A helical minibinder against a bacterial nuclear transport factor 2 family protein

A tyrosine at the end of a β-strand is the landmark of this site on a bacterial protein of the nuclear transport factor 2 family. Its ring offers a flat surface for packing, and the neighbouring strands mix other aromatic side chains with polar ones. The binder was a 66-residue design of two helices joined by a loop. All structures and outcomes described here were computed from models of the interface, and none was measured.

Target sequence: MKKIILSIFSISLFTFSSWAEEEKSYLKTKDAISMNVKKYFDSSSDDDPSKFAENFYAEDVEVFINDLVIKGKKNYIERLNKIHKKLIKDMKFEQLHIHTNYFSKEALAHDGKTFGEIRPEEQTVWTNAWATLTGIGRVTEKKISFKIHMDFRTSKGKVVEMLAYYDPTQMNEEIKALEGSK

Starting binder sequence: MSEEDKKELKRLEEILKKAKEALEHEKEFVKMEPIIPKHKERHESEIDILEKVIAILEFQIEEVKK

The two are predicted to dock like this:
């Protein structure tokens, strides 16, 4: 009984939700792409956060951290490892918000009431995220807390472009402290 | 209003709330002094999208209520 009801409900909910979302909303928070981005943020508390990042980013990803440009997954993962292993411990993303728009500027060229669908598996979509990044500086031992906005462009299941925008003061202080302690 | 319509209305209203919160957040971020134009352009594009998404959600909610 319970399995049959869950199976019927899951099939009906999947079909209804897919139909309703396609017709009624292009902003999603629980779609596969948004949930994958959430797992990326959750991975920051793993023993080795770079393990998830290896499969999350495309080899040729472009990363824009404020005015810093990092090209390539290898180069960004080196920075990610430095952040987790050398700069910040107990890193968390508090009050995390994530959504993906299945809607583009080309789709907006219609009458504003009828929109074209963009298939995520064949085109790129943007996922918007923001949080308060918290942690403790590994060198300064100061509490770290700053707002961060991150945008992820996904193509064929991999992130090909990422933007991170935040006040760099606290991170720069920790970097300077690390450099001075060597 | 059917039970199906009530569930759909609740789902749409939840999404609308999230879209409005996102719009207010994006408007706040676009007022920050941008370090690089690429970030500003990205945020401004998102504001345009969210305003349209909200308009669609409000229209859909009105249709369900009929």
């Amino acid at each position: 009984m319970k399995k049959i009801i869950l199976s019927i409900f899951s099939i009906s909910l999947f079909t209804f939700s897919s139909w309703a979302e396609e017709e009624k909303s292009y902003l999603k928070t629980k779609d596969a792409i948004s949930m994958n981005v959430k797992k990326y943020f959750d991975s920051s508390s793993d023993d080795d956060p770079s393990k998830f990042a290896e499969n999350f980013y495309a080899e040729d990803v472009e990363v824009f951290i404020n005015d810093l440009v990092i090209k390539g997954k290898k180069n960004y993962i080196e920075r990610l490892n430095k952040i987790h292993k050398k700069l910040i411990k107990d890193m968390k993303f508090e009050q995390l918000h994530i959504h993906t728009n299945y809607f583009s500027k080309e789709a907006l060229a219609h009458d504003g009431k009828t929109f074209g669908e963009i298939r995520p598996e064949e085109q790129t979509v943007w996922t918007n995220a923001w949080a308060t990044l918290t942690g403790i500086g590994r060198v300064t031992e100061k509490k770290i807390s700053f707002k961060i906005h991150m945008d992820f462009r996904t193509s064929k299941g991999k992130v090909v472009e990422m933007l991170a925008y935040y006040d760099p003061t606290q991170m720069n202080e920790e970097i300077k402290a690390l450099e001075g302690s060597k | 209003m059917s039970e199906e319509d009530k569930k759909e209305l609740k789902r749409l209203e939840e999404i609308l709330k999230k879209a409005k919160e996102a719009l207010e957040h994006e408007k706040e971020f676009v007022k920050m002094e941008p370090i690089i134009p690429k970030h500003k352009e990205r945020h401004e594009s998102e504001i345009d999208i969210l305003e349209k998404v909200i308009a669609i959600l409000e229209f859909q909610i009105e249709e369900v209520k009929k």

At the start, the binder's first helix lay against target Trp130 and His149, and its loop covered the landmark, Tyr165. The second helix ran from target Phe64 past Asn128 to Phe103. Each step edited the binder and was judged against the parent, the best design up to that point.

The first step, V53L, changed a second-helix valine that rested on target Phe103. The modelled interface deteriorated, and the variant could not be placed reliably on the target. Leucine is also hydrophobic but reaches further, so the space beside Phe103 may have been too tight for it.

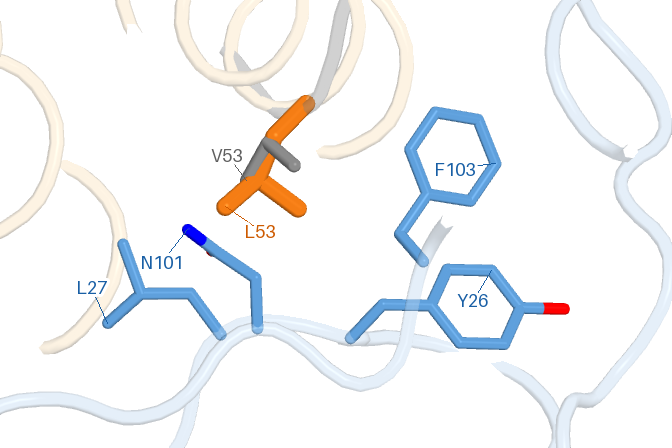
V53L overlaid on the parent's pose near target Asn101 and Phe103, with the old side chain gray, the new one orange and target residues blue. Each close-up shows one of several predicted models, with close polar atoms joined by dashes; the discussion ignores those that don't recur across predictions.

E8A removed a first-helix glutamate that only grazed target Lys24. This variant was far less likely to bind, by the model, and its position was uncertain. An attraction between opposite charges may have been lost, though so faint a contact hardly explains so large an effect.

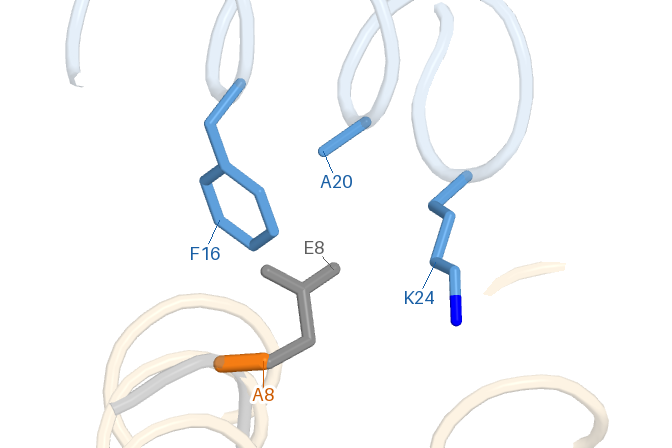
E8A overlaid on the parent's pose, with target Phe16, Ala20 and Lys24.

R42Y+V53L combined the leucine beside target Phe103 with a tyrosine in mid-helix, where Arg42 had lain across target Trp126, Asp151 and Leu163 and hydrogen-bonded to Asn128. The pair was far inferior by the score and gave no dependable complex. The loss exceeded that from V53L alone, suggesting that the bulky ring added a difficulty of its own.

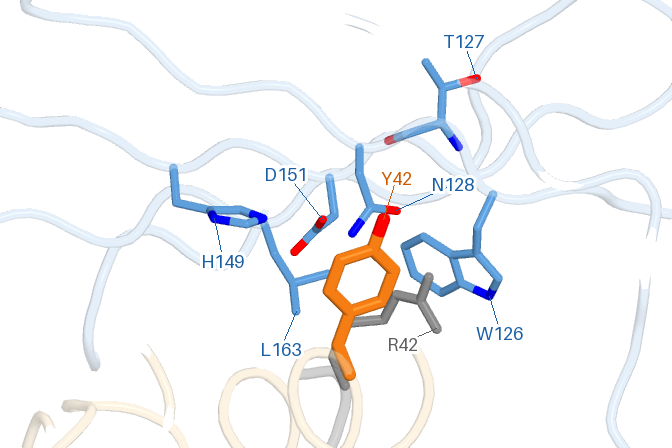
R42Y overlaid on the parent's pose, among target Trp126, Asn128, Asp151 and Leu163.

H43L replaced a second-helix histidine that leaned against target His149. The score was essentially unchanged, and the parent stayed. Leucine touched both His149 and Tyr165, and binder Phe29 reached target Lys147 and Ile148, but binder Glu26 lost its hydrogen bond to His149. Gains and losses may have cancelled.

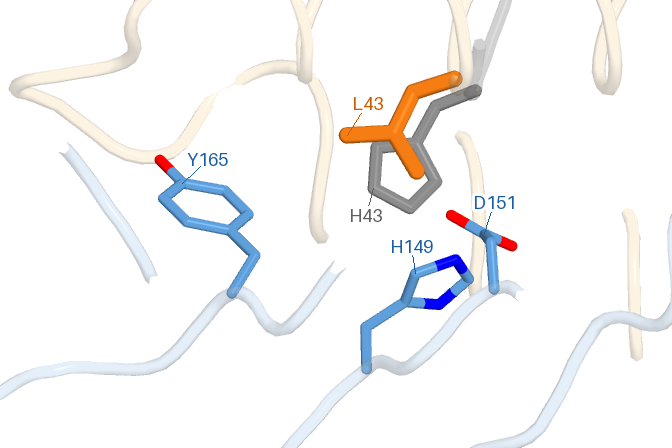
H43L beside target His149, Asp151 and Tyr165.

R42K+E46D shortened two second-helix side chains while keeping their charges. Arg42 had spanned target Trp126, Asp151 and Leu163, while Glu46 had hydrogen-bonded to target His99 and Asn101, and both had met Asn128. The modelled interface deteriorated sharply, leaving no trustworthy placement. Charge alone was evidently insufficient, perhaps because reach and hydrogen-bond geometry mattered, but the two edits could not be separated.

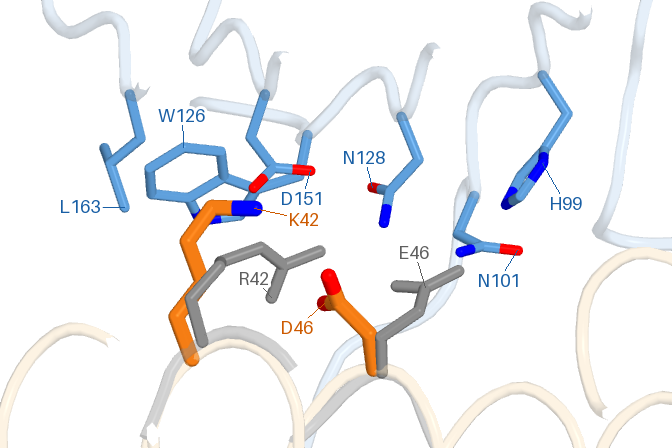
R42K+E46D overlaid on the parent's pose, with target His99, Asn101, Trp126, Asn128 and Asp151.

I36P changed a loop isoleucine that just brushed target Asn66. The modelled interface improved, and this variant became the parent. Proline nestled against target Asn66, Asp67 and Tyr165. Its ring restricts the backbone, so it probably steadied the loop while supplying a compact surface for the tyrosine.

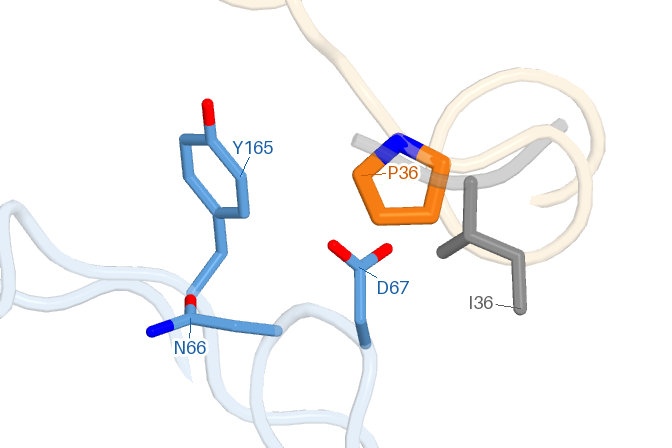
I36P with target Asn66, Asp67 and Tyr165.

H25N+K38R edited both helices. Binder His25 had touched target Trp130 and hydrogen-bonded to His149, while Lys38 had lain along target Phe64 and Leu163 and formed a salt bridge with Glu161. Binding became far less likely, by the model, which found no convincing arrangement. Arginine's broader tip may have fitted poorly, or the histidine's contacts may have been missed.

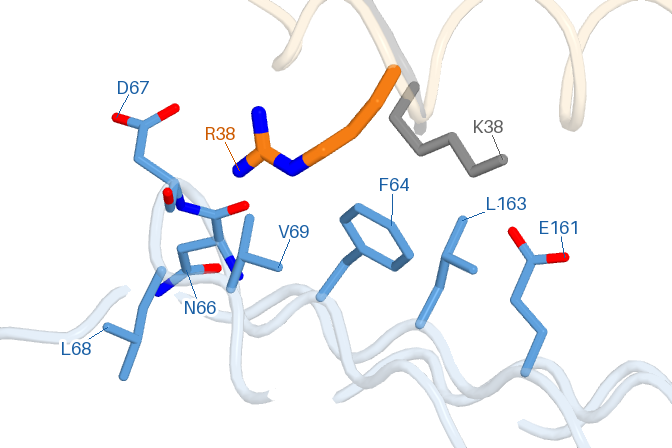
K38R overlaid on the parent's pose, near target Phe64, Glu161 and Leu163.

K18I+H43L paired a first-helix edit with the leucine tried earlier. Binder Lys18 had skimmed target Thr29, and His43 in this parent hydrogen-bonded to target Asp151. The result was superior by the score, and both edits were carried forward. Ile18 settled against Thr29 and Leu43 against His149 and Tyr165. The binder moved, bringing its Phe29 onto target Lys147 and Ile148 and costing Glu46 its bonds to His99 and Asn101. Added hydrophobic contact plausibly helped. H43L had been neutral in the earlier parent, but K18I was never tested alone, so the credit belongs to the pair.

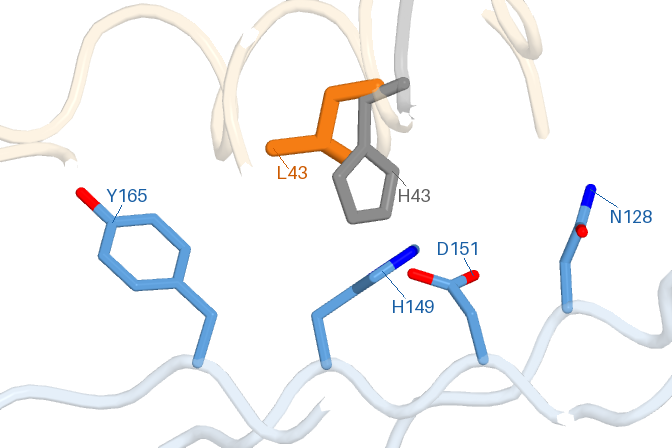
H43L among target Asn128, His149, Asp151 and Tyr165.

R42H put a small ring where the arginine lay over target Trp126, Asp151 and Leu163. The modelled interface held level, and the arginine was retained. Histidine kept those contacts and added a hydrogen bond to target Asn128, while binder Glu26 traded its bond to Asn128 for one to His149. A flat, polar group of modest size could apparently stand in for arginine.

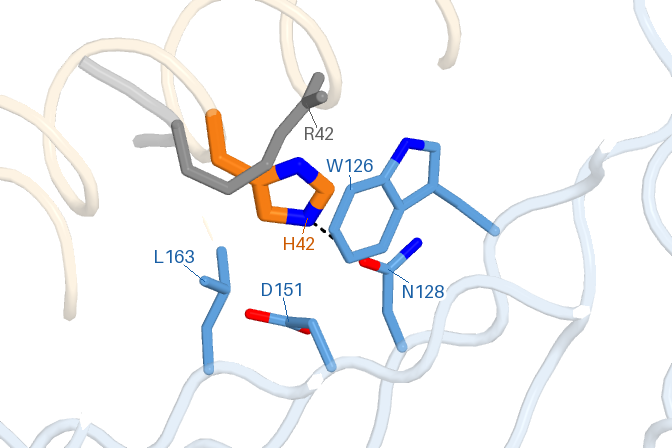
R42H with target Trp126, Asn128, Asp151 and Leu163.

R11T+P34S altered first-helix Arg11, which lightly met target Glu21 and Ser25, and loop Pro34, whose backbone hydrogen-bonded to target Tyr165. By the score, the variant was markedly inferior. The binder repositioned, with Thr11 making no lasting contact and Ser34 scarcely reaching the tyrosine. The backbone bond from binder Met32 to Tyr165 also disappeared. A more flexible loop could explain this, though R11T may have contributed.

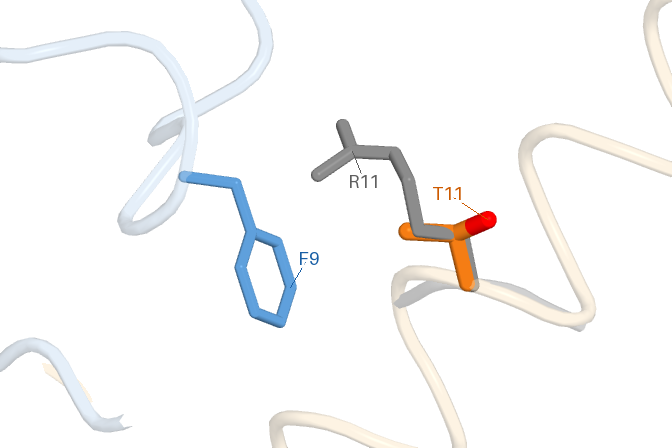
R11T with the old binder overlaid on the new pose, and target Phe9.

R42V+K52W changed the arginine over target Trp126, Asp151 and Leu163, together with a second-helix lysine that touched target Leu108. The design was less likely to bind, by the model. Tryptophan added contact with target Phe103, but valine fell short of Trp126. That lost coverage, or valine's weak preference for helices, may have outweighed the gain, although the tryptophan could also have been a liability.

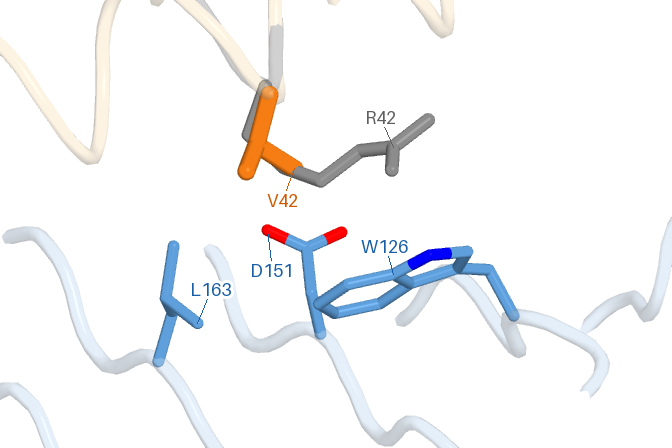
R42V facing target Trp126, Asp151 and Leu163.

A55V enlarged a second-helix alanine at the fringe of target Gly112. It made no appreciable difference to the score and was not kept. Valine found no consistent partner, as might be expected at the edge of an interface.

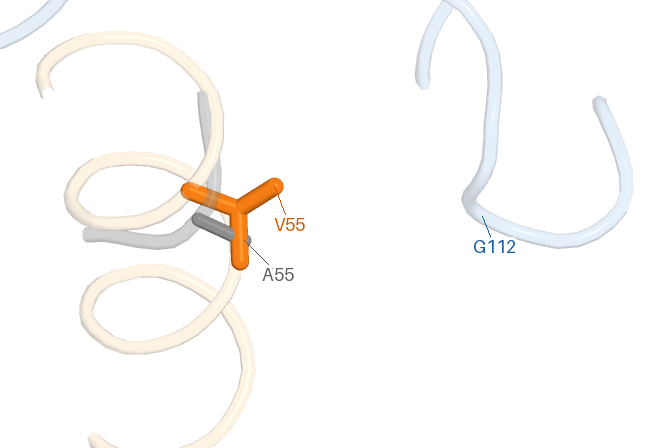
A55V near target Gly112.

F59W exchanged aromatic rings near the binder's C-terminus, where Phe59 rested against target Lys113. The modelled interface neither improved nor deteriorated, so the parent stood. Tryptophan held no persistent contact, which suggests that the original one had contributed little.

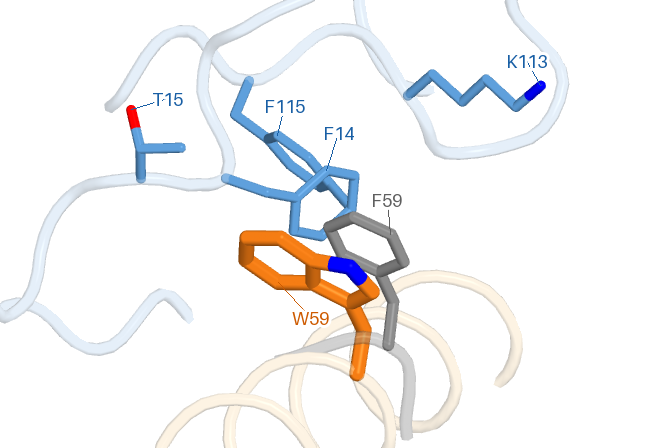
F59W with target Phe14, Thr15, Lys113 and Phe115.

P36L+V53R replaced the loop proline that met target Asn66, Asp67 and Tyr165, and the valine on target Phe103. A large deterioration of the modelled interface followed. The binder sat differently, with Leu36 against target Phe64 and Arg53 only glancing off target Glu22, Ser25 and Tyr26. Binder Phe29 left Lys147 and Ile148. Either a freer loop or a long, charged residue at a hydrophobic contact could have been responsible.

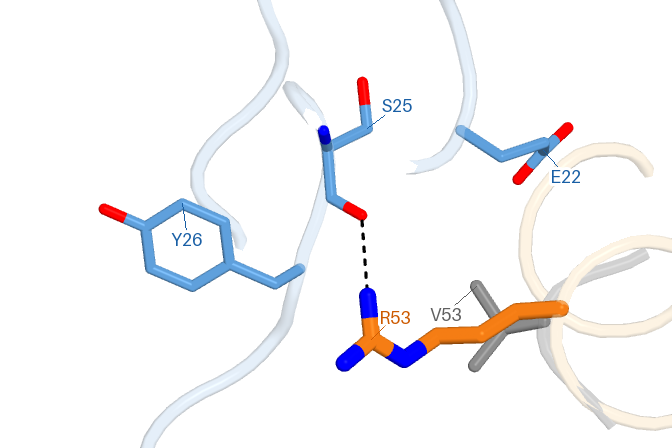
V53R with the old binder overlaid on the new pose, near target Glu22, Ser25 and Tyr26.

I15Q+E46Y changed first-helix Ile15, in slight contact with target Ser25 and Leu27, and Glu46, which now touched target Asn128 and hydrogen-bonded to His149, close to the negative Asp151. The variant was about as likely to bind as the parent, by the model, and was set aside. In an altered pose, Gln15 bonded to the backbone of target Tyr26 and Leu27, while Tyr46 bonded to His99, Asn101 and Asn128 and touched Phe103. Losses elsewhere, including binder Ile49 parting from Asn101, may have offset these additions.

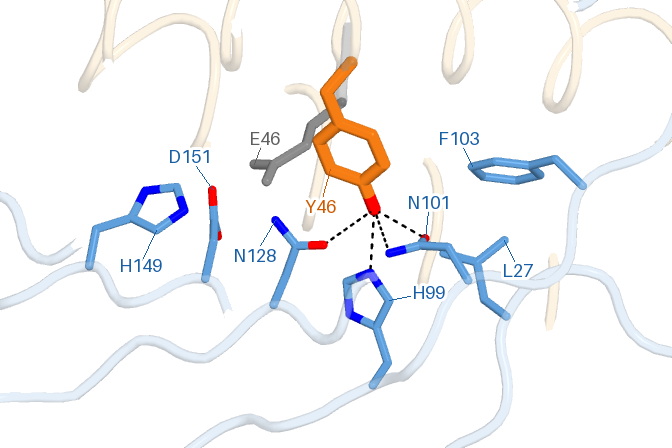
E46Y among target His99, Asn101, Phe103 and Asn128.

I15Q+H25N again changed the isoleucine near target Ser25 and Leu27, this time with the histidine lying on target Trp130. The design proved superior by the score and became the parent. Gln15 remained marginal and Asn25 kept the tryptophan contact, so the visible gains lay elsewhere. Binder Phe29 reached Trp130, Glu26 hydrogen-bonded to target His149, and Glu46 returned to His99, away from the repulsion of Asp151. The smaller asparagine may have let its neighbours settle, though neither edit was isolated. Its acceptance here casts suspicion on K38R in the earlier pairing, albeit in a different parent.

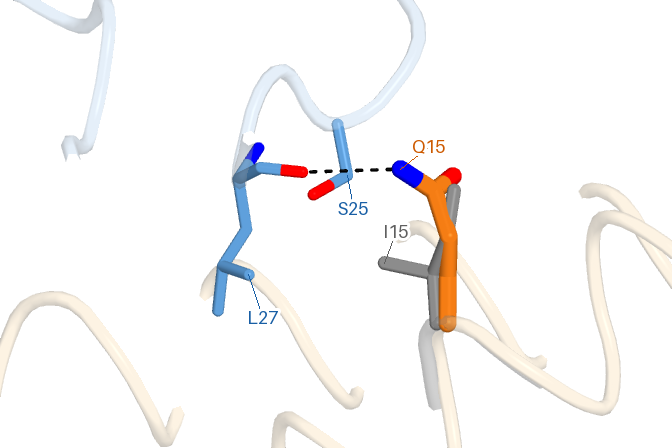
I15Q beside target Ser25 and Leu27.

E26P+M32H replaced the first-helix glutamate bonded to target His149 and the loop methionine that held target Tyr165 through packing and a backbone hydrogen bond. The score stayed much the same, as did the parent. Pro26 touched Trp130 and His149, and binder Asn25 took up a bond to His149. His32 made only faint contact with Tyr165, and the loop's Pro34 and Pro36 lost their hold on it. The new first-helix contacts perhaps compensated.

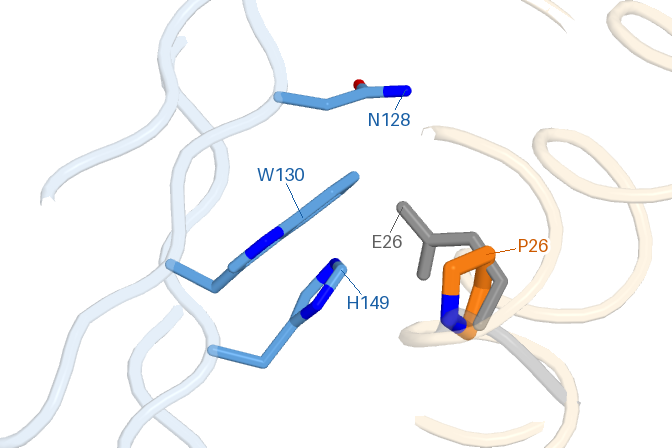
E26P with target Asn128, Trp130 and His149.

Q15V+A19M placed larger hydrophobic surface on the first helix, where Gln15 lightly touched target Ser25 and Leu27, and Ala19 just reached Leu27. The modelled interface deteriorated greatly. Met19 pressed against Leu27, Val15 had no regular partner, and the binder was displaced. Its Phe29 left target Trp130, and Glu46 lost His99 and again approached Asp151. The methionine may have wedged the helix out of position, though the valine cannot be excluded.

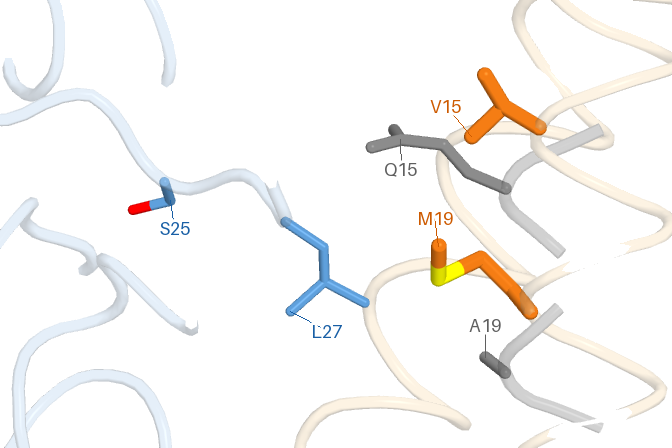
Q15V+A19M next to target Ser25 and Leu27.

The best design overall carried I15Q+K18I+H25N+I36P+H43L. It was far superior to the start by the score, and its interface was predicted with confidence.

Final binder sequence: MSEEDKKELKRLEEQLKIAKEALENEKEFVKMEPIPPKHKERLESEIDILEKVIAILEFQIEEVKK

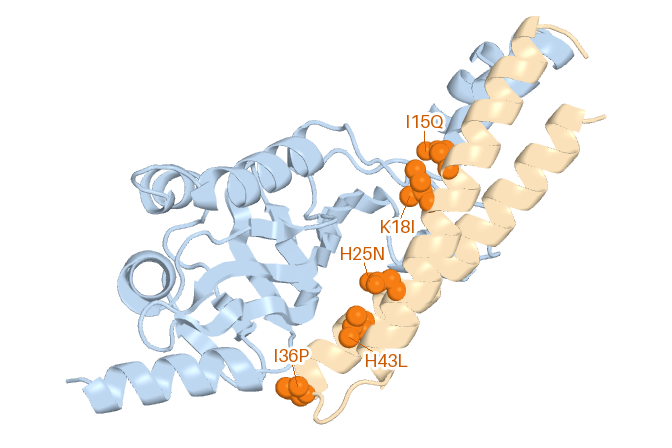
The final complex, with the target pale blue, the binder pale orange and side chains that differ from the start as orange spheres.

For this target, the predictions favor close, largely nonpolar coverage of Tyr165, His149 and Trp130. Binder Phe29 spans these rings, with Leu43 beside it and the small Ala22 and Asn25 against the tryptophan. The loop surrounds the tyrosine with Met32, Pro34, Ile35 and Pro36, and the proline at 36 was the only edit shown to help by itself. Binder His39, never varied, links Tyr165 to target Phe64 and Asn66.

Along the second helix, the predictions favor a lysine at 38 to meet target Glu161, and arginine or histidine at 42 to cover Trp126, Asp151 and Leu163. Position 46 suits a glutamate or tyrosine able to hydrogen-bond to target His99 and Asn101, with any negative charge kept clear of Asp151. Position 53 suits a compact valine against Phe103. On the first helix, Glu8 is worth keeping for its salt bridge to target Lys24, as are Gln15 and Ile18, each adopted as part of a pair.

The models argue against enlarging position 53 or removing the glutamate at 8. More tentatively, because the evidence came from paired edits, they discourage replacing the loop prolines, adding bulk at 19, and assuming that residues of equal charge are interchangeable at 38, 42 and 46. Larger side chains at the peripheral positions 55 and 59 offered no predicted gain.